Engineer: The target is a bacterial phosphohistidine phosphatase.

Its sequence is: MLRLLLLRHAKSAWPEGVRDRDRPLAPRGERGAAAMGAYMAEQGLIPAHALVSPARRTLETWDIATRDWPVHQPPAFEDAIYEASSDALLRVIRGQSARSPLLLLGHNPGLEGLAALLLKRAHRAKVLPKYPTGALAVIDLPVDDWSQVATGEGNLERFVTPRALGVAKD

The starting minibinder is: SREERERREREEGERVIERVFREAERRGGKEVGRELKDIVLRRFREMGPSVNILKVLREVARRLRDERKRRVLEAIIREITD

This is the structural model for those sequences.
């Protein structure tokens, strides 16, 4: 069994004249990333390997979320994750060595699409129609190698939002 | 097969568009939402099944002359990429 951690970057700001790739987190997003990082450490959900989009908002989510984690491996920054479709994300996952849990820190709509693609039908309604910024899905996959991951076989072990952790919307 | 992959990609893109334009109806009413959805679906189908949906939305937004419709679409793009 392999475990996938799907994390959507935290709430982002919209400063004038900034490329999408370079948008930073908003203050609420910083609080959400910190809360989710603390939750993950408390729950023993620290990944063995992390794949992170190189966008500023995903990098900042990673930096803030991991600030107080115990010793952990540095992430791999993967250009292929930035604004990727669900099929592209699945290919990225299928290319990984059998390290688990595997974290993927990326973007919608591809990230929520990937969750829906992997999950058993009964679980899809929990991640659709909305996968909020900063939210974490924990998906257990009945395979021993990432190359063997198939659609429709995943169990949603939990789905956690910053709101459920007490982070208020502004 | 290639045909199966293309069908899945097309269906996924159309599902994303449908969800996105439920929000457009909320922001701009049913008529604006329907018109935007039709424009976006046509462009998505023209650009092919493997095209990034955000690229489609941004291209449509750049070309819209109706300022109200453009602002609604831009707000939707902001929501998706938030």
């Amino acid at each position: 069994m392999l475990r996938l951690l799907l994390l959507r970057h935290a709430k982002s700001a919209w400063p004038e004249g900034v490329r999408d790739r370079d948008r930073p987190l908003a203050p609420r997003g910083e609080r959400g990333a910190a809360a989710m990082g603390a939750y993950m450490a408390e729950q023993g959900l620290i990944p063995a390997h992390a794949l992170v989009s190189p966008a500023r908002r995903t990098l900042e989510t990673w930096d803030i979320a991991t600030r107080d984690w115990p010793v952990h491996q540095p992430p791999a920054f993967e250009d292929a994750i930035y604004e990727a479709s669900s099929d592209a994300l699945l290919r990225v996952i299928r290319g990984q060595s059998a390290r688990s849990p595997l974290l993927l820190l990326g973007h919608n709509p591809g990230l929520e699409g990937l969750a829906a693609l992997l999950l058993k039908r009964a679980h899809r309604a929990k991640v659709l129609p909305k996968y909020p910024t900063g939210a974490l899905a924990v998906i257990d996959l009945p395979v021993d190698d990432w190359s063997q991951v198939a659609t429709g076989e995943g169990n949603l072990e939990r789905f956690v939002t910053p709101r459920a952790l007490g982070v208020a919307k502004d | 097969s290639r045909e199966e992959r293309e069908r899945r990609e097309r269906e996924e893109g159309e599902r994303v568009i449908e969800r996105v334009f439920r929000e457009a109806e909320r922001r701009g009413g049913k008529e604006v939402g329907r018109e935007l959805k039709d424009i976006v679906l046509r462009r998505f189908r023209e650009m092919g099944p493997s095209v990034n949906i955000l690229k489609v939305l941004r291209e449509v937004a750049r070309r819209l002359r109706d300022e109200r419709k453009r602002r609604v679409l831009e707000a939707i793009i902001r929501e998706i990429t938030d």

Analyst: None of these binders has been made or tested, so all structures and binding outcomes here are predictions.

Engineer: The first trial is V to A at position 16, in the binder's first helix. Is that likely to harm binding?

Analyst: No, it is predicted to be neutral, and the starting design remains the current lead. V16 rests against the target's P109, while the shorter alanine has no lasting contact. Nearby, binder R19 trades a salt bridge with target E112 for packing on L128, and binder R5 no longer sits near the like-charged target R91. Either those shifts compensate, or the valine contributes little.

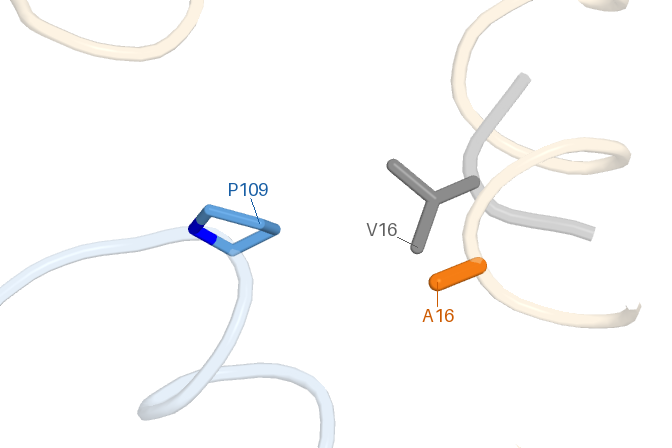
V to A at binder position 16 beside target P109, with the old side chain gray, the new one orange and the target's residues blue. In every panel, a dashed line is a polar contact in that particular model; the text goes by what most predictions agree on, which may be fewer bonds.

Engineer: If you tried D to K at position 82, the binder's last residue, what would you anticipate?

Analyst: A decline in predicted binding, so D82 stays. The aspartate lies against target K11 and forms a salt bridge with it. Lysine loses both interactions, keeps a backbone-to-backbone hydrogen bond with target S12 and leans on W14 instead. A long, positive side chain is plausibly a poor neighbor for K11, which is also positive.

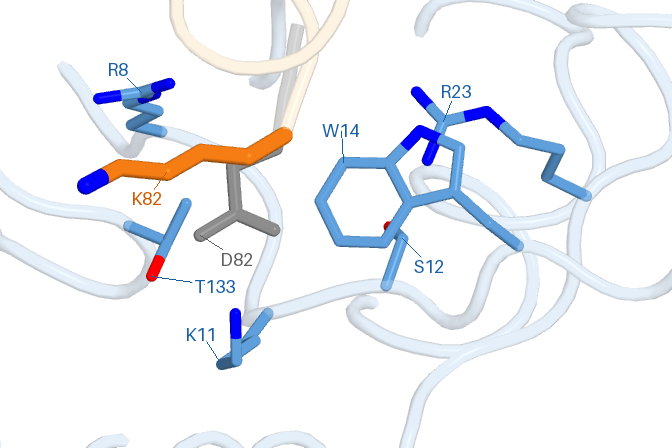
D to K at binder position 82, with target residues including K11, S12 and W14.

Engineer: How would you describe the impact of R to Y at position 8, in the binder's first helix?

Analyst: Strongly positive in the prediction, and this becomes the current lead. The arginine only grazes target D87. Tyrosine settles against target D87, L117 and T151, and hydrogen bonds to T151. The likely advantage is a rigid ring that covers partly nonpolar surface while giving its hydroxyl a partner. Other contacts appear along the helix: binder E4 forms a salt bridge with target R94, and binder R15 forms one with target E112 while touching L128.

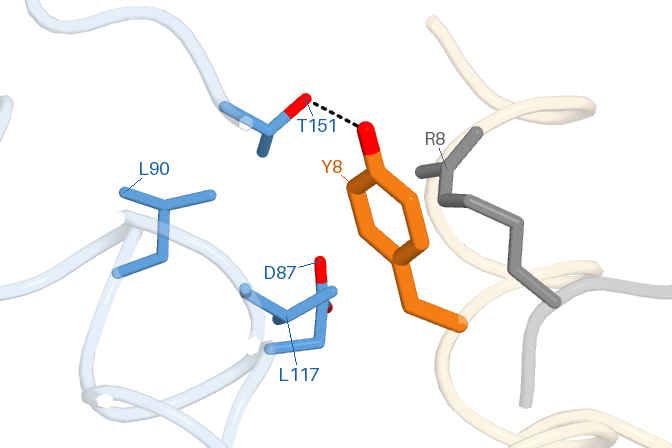
R to Y at binder position 8, with target D87, L90, L117 and T151.

Engineer: Would a variant with T to I at position 81, in the binder's fourth helix, outcompete the current lead?

Analyst: Yes, it is predicted to, and the edit is carried forward. Both residues hydrogen bond to target R23 through their backbone, but isoleucine also packs against target W14. A larger hydrocarbon side chain suits tryptophan's broad ring, which probably explains the gain, even though binder D82 loses backbone hydrogen bonds to the target's R8 and H9.

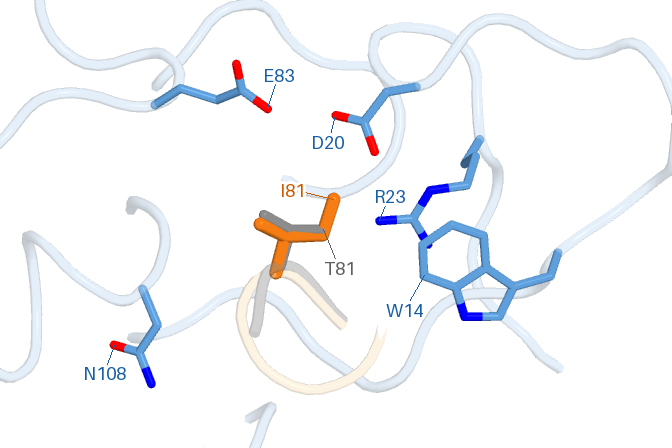
T to I at binder position 81, with target residues including W14 and R23.

Engineer: Is R to Y at position 15, together with I to L at position 81, likely to be harmful?

Analyst: Yes, predicted binding is far worse, and neither edit is kept. Binder R15 touches target E112 and L128, forms a salt bridge with E112 and hydrogen bonds to the backbone of P109. Tyrosine still touches L128 and hydrogen bonds to E112, but loses the charge pairing and the bond to P109. Leucine at 81 retains the contacts with target W14 and R23. That casts suspicion on position 15, although the paired edits cannot be judged separately.

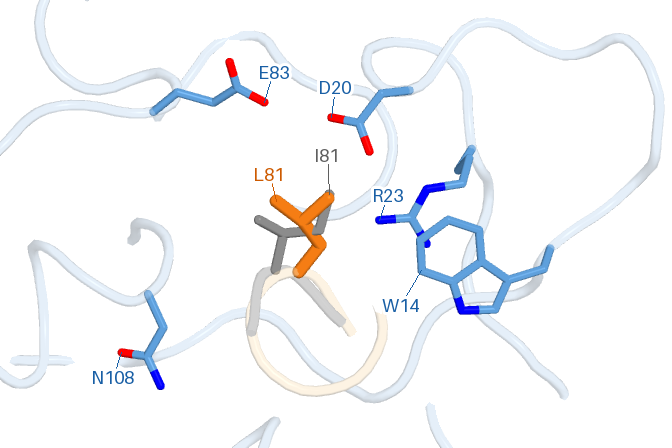
I to L at binder position 81, with target residues including W14 and R23.

Engineer: What outcome would you anticipate from L to I at position 54, in the binder's third helix?

Analyst: A large predicted decline, so leucine stays. L54 lies against both E83 and P109 of the target, whereas isoleucine reaches only P109. Binder R15 also loses its salt bridge with target E112 and its hydrogen bond to the P109 backbone. Leucine and isoleucine are equal in size and similarly hydrophobic, but isoleucine branches closer to the backbone, which suggests that this site is sensitive to shape.

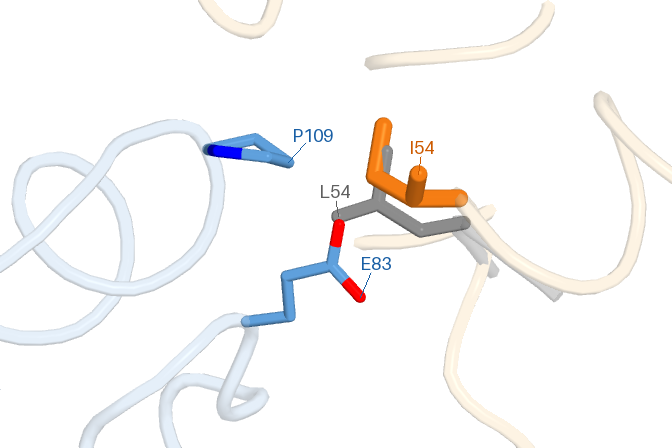
L to I at binder position 54, with target E83 and P109.

Engineer: What is the impact of combining R to E at position 15 with I to Y at position 80?

Analyst: Very negative, by the prediction, and the current lead stands. There, binder R15 pairs with target E112, and binder I80 rests on target P109. The variant has no reliable placement on the target, so its contacts are unknown. Glutamate could repel E112 and tyrosine could be too bulky beside P109, but these are chemical guesses, and either edit or both may be responsible.

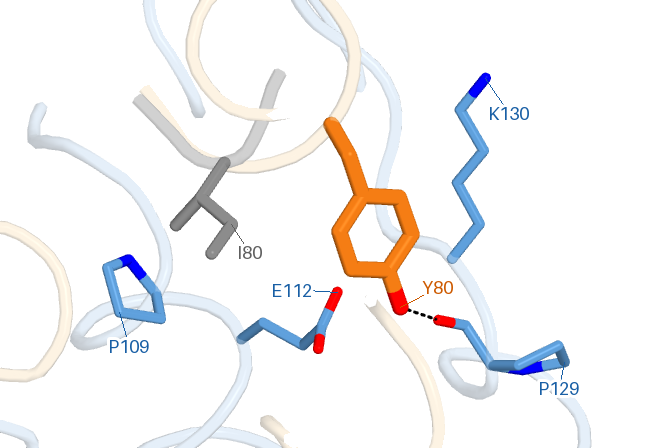
I to Y at binder position 80, with target P109, E112, P129 and K130.

Engineer: Would E to A at position 4, plus L to F at position 54, outcompete the current lead?

Analyst: No, it is expected to lose by a wide margin, so both edits are dropped. How this variant would sit on the target is uncertain. Alanine cannot make the salt bridge that binder E4 has with target R94, and a phenyl ring may not fit where binder L54 meets target E83 and P109. A poor fit would agree with the isoleucine result at 54, but this trial isolates neither edit.

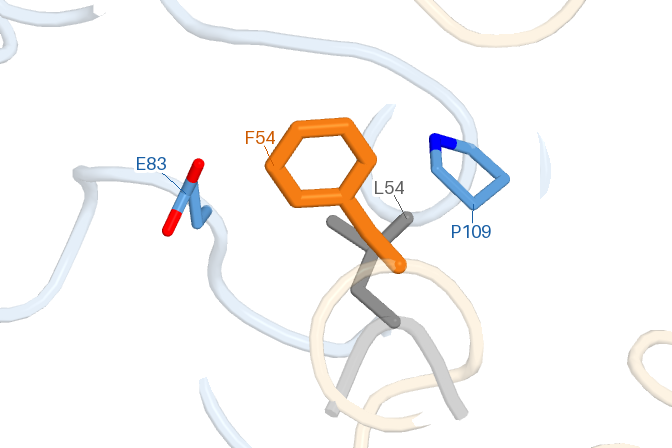
L to F at binder position 54, with target E83 and P109.

Engineer: Are E to M at position 9 and A to G at position 24, both in the first helix, likely to hurt binding?

Analyst: No, together they are predicted to help, and the pair gives the new current lead. Binder E9 hydrogen bonds to target S85 but presses its negative charge close to D87. Methionine packs against both without a charge, although binder Y8 loses its own contact with D87. Position 24 has no persistent target contact as alanine or glycine. Relief of repulsion is a reasonable explanation, but a contribution from the glycine cannot be excluded.

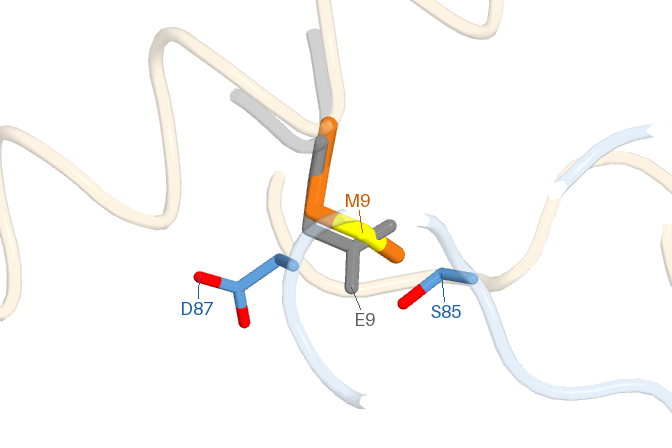
E to M at binder position 9, with target S85 and D87.

Engineer: If you tried R to S at position 15 with L to K at position 54, what would you expect?

Analyst: A steep decline in predicted binding, leaving the current lead in place. No dependable bound arrangement emerges, so only the old contacts offer clues. Serine is short and uncharged, unlikely to replace binder R15 against target E112 and L128. Lysine brings a charge to where leucine packs against target E83 and P109. Both could be costly, in unknown proportions.

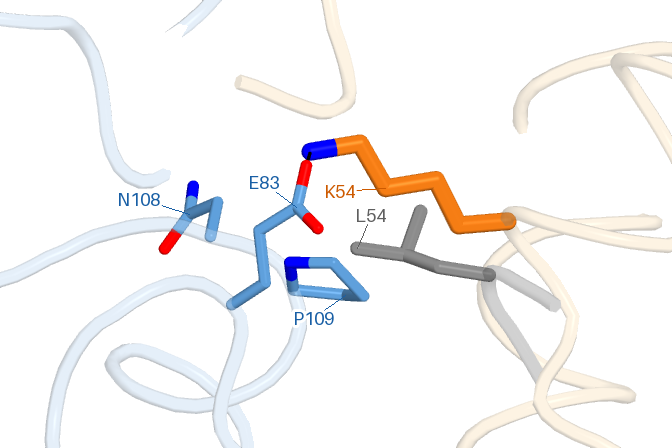
L to K at binder position 54, with target E83, N108 and P109.

Engineer: How would you describe the effect of D to N at position 82?

Analyst: Negligible, as modelled, so D82 is retained. Asparagine gives up the salt bridge with target K11 but still touches it, adds packing on target S12 and T133, and makes hydrogen bonds with H9 and S12. Elsewhere, binder E4 loses its salt bridge with target R94, and binder I81 its backbone bond to target R23. The negative charge at 82 seems dispensable when a similarly sized polar residue finds other partners.

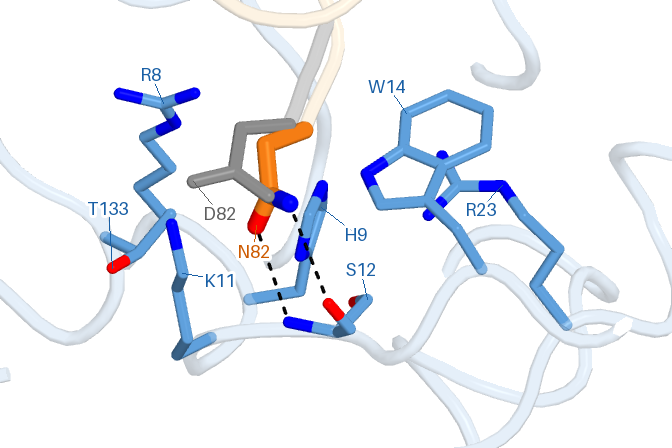
D to N at binder position 82, with target residues including H9, K11, S12 and T133.

Engineer: Would M to I at position 9 beat the current lead for the target?

Analyst: Plausibly not; they look evenly matched in the prediction, and methionine stays. M9 touches target S85 and D87, while isoleucine touches only D87. The S85 contact therefore appears to matter little. Both residues are uncharged, which fits the idea that the useful feature here is the absence of a negative charge beside D87.

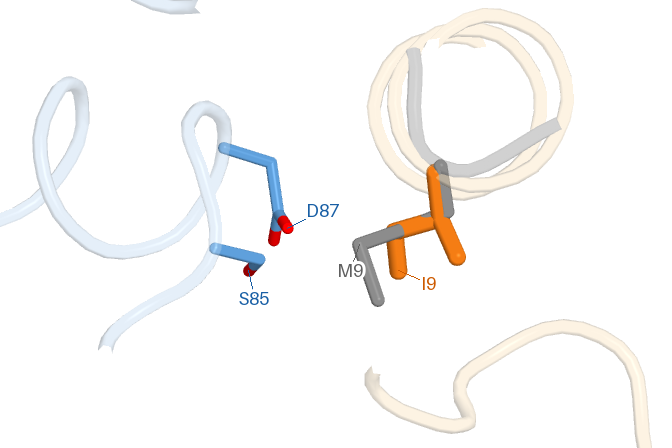
M to I at binder position 9, with target S85 and D87.

Engineer: Is E to D at position 4 likely to be harmful?

Analyst: No, the computed effect is neutral, and the current lead keeps E4. Glutamate forms a salt bridge with target R94, whereas aspartate, one carbon shorter, holds no steady contact with the target. That bridge seems to add little, as is common for charge pairs exposed to water.

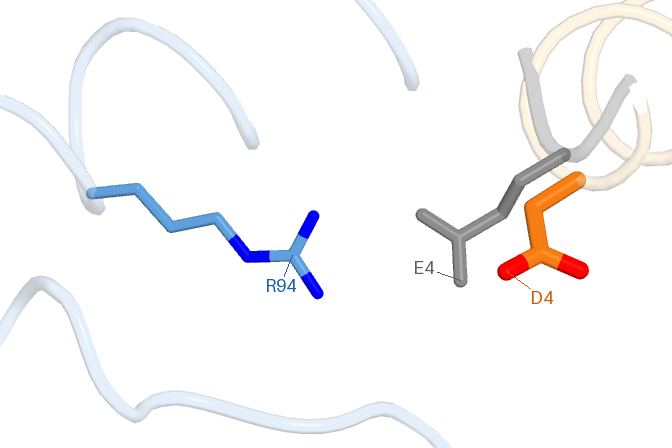
E to D at binder position 4, with target R94.

Engineer: What would you anticipate from L to Y at position 54?

Analyst: A severe drop in predicted binding, so the edit is not kept. Leucine's packing against target E83 and P109 gives way to a complex too uncertain to read contacts from. The ring may simply be too large for the site. Unlike the phenylalanine trial, this one has no second edit, so the loss can be assigned to position 54.

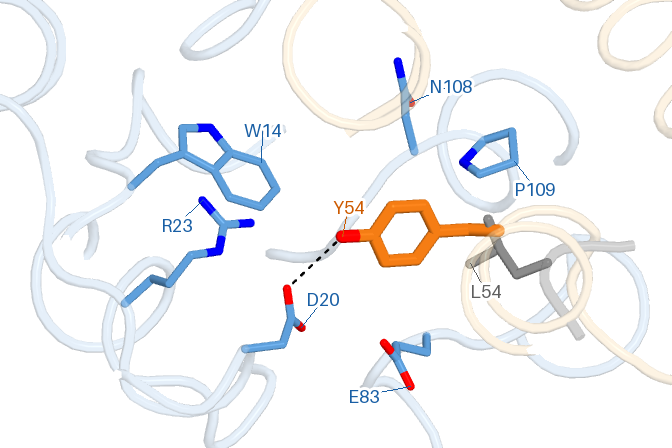
L to Y at binder position 54, with target residues including E83, N108 and P109.

Engineer: What impact does D to W at position 82 have?

Analyst: A negative one in the prediction, and aspartate stays. Tryptophan spreads across target K11, S12 and W14 and makes hydrogen bonds with S12 and R23, but lacks the salt bridge to K11. The contacts alone do not explain the decline, since asparagine loses that bridge without penalty. Taken with the lysine result, it suggests that the position prefers a compact polar side chain.

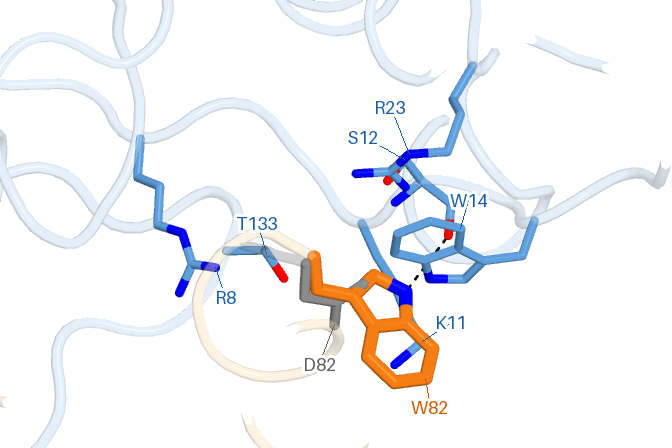
D to W at binder position 82, with target residues including K11, S12, W14 and R23.

Engineer: Would L to K at position 54, on its own, outcompete the current lead?

Analyst: No, it is predicted to lose heavily, and leucine remains. Lysine still touches target P109 and hydrogen bonds to the backbone of N108, but it stops packing on E83 and forms no salt bridge with it despite the opposite charge. Binder I80 and I81 lose their packing on target P109 and W14, respectively. New contacts, including a salt bridge from binder R19 to target E112, apparently cannot make up for the disturbed hydrophobic packing.

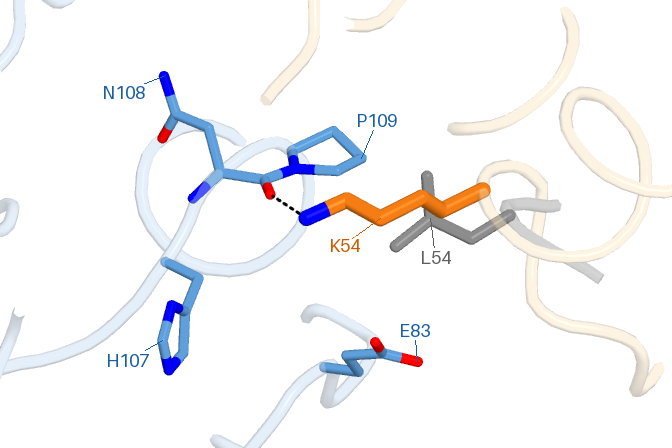
L to K at binder position 54, with target E83, H107, N108 and P109.

Engineer: Is R to D at position 78, in the binder's fourth helix, likely to harm binding?

Analyst: Yes, the predicted harm is large, so R78 stays. Arginine lies against target W14, and a long, positive side chain can interact favorably with an aromatic ring. Aspartate is short and negative, and also less favorable in a helix. Any of these differences could matter, but the variant cannot be placed on the target with confidence, so the cause remains an inference.

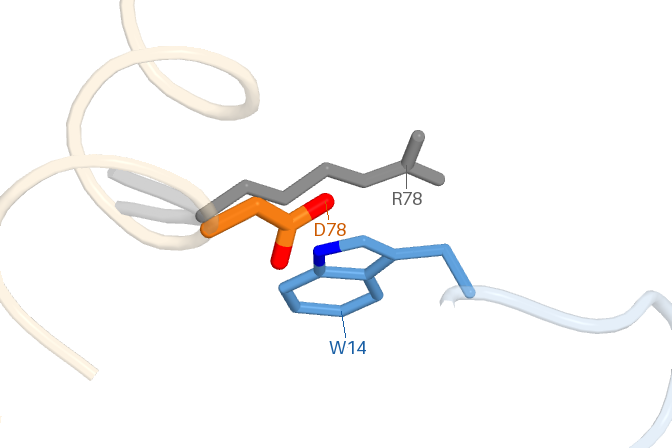
R to D at binder position 78 beside target W14, with the variant laid onto the earlier design's pose.

Engineer: Which design comes out best overall?

Analyst: The one carrying R to Y at position 8, E to M at position 9, A to G at position 24 and T to I at position 81. It is predicted to bind far better than the start, and its interface is modelled with confidence.

Its sequence is: SREERERYMREEGERVIERVFREGERRGGKEVGRELKDIVLRRFREMGPSVNILKVLREVARRLRDERKRRVLEAIIREIID

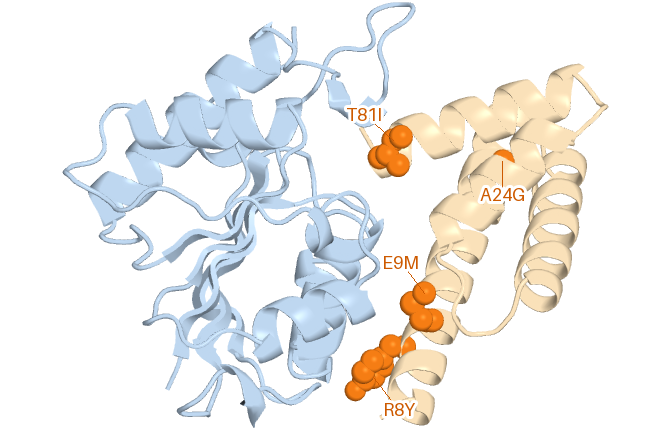
The whole final complex, with the target pale blue, the binder pale orange and the side chains that differ from the start as orange spheres.

Engineer: What does this target want from a binder?

Analyst: The predictions favor well-fitted packing at a few sites. On the binder's first helix, that means tyrosine at 8, lying against target L90, L117 and T151 and hydrogen bonding to T151. An uncharged residue such as methionine or isoleucine suits position 9 beside target D87, though the gain there comes with a second edit. Arginine at 15, paired with target E112, looks worth keeping, but its replacements all occur in double edits.

On the later helices, they favor leucine at 54 against target E83 and P109, with arginine at 78 and isoleucine at 81 against target W14. Binder I80 also rests on P109, though its importance is not isolated. Position 82 does best with a small polar residue, aspartate or asparagine, near target K11. Binder positions 4 and 16 appear more forgiving, accepting aspartate and alanine respectively.

The predictions argue against isoleucine, lysine or an aromatic ring at 54, aspartate at 78, and long or bulky side chains at 82, even when the replacement touches more of the target.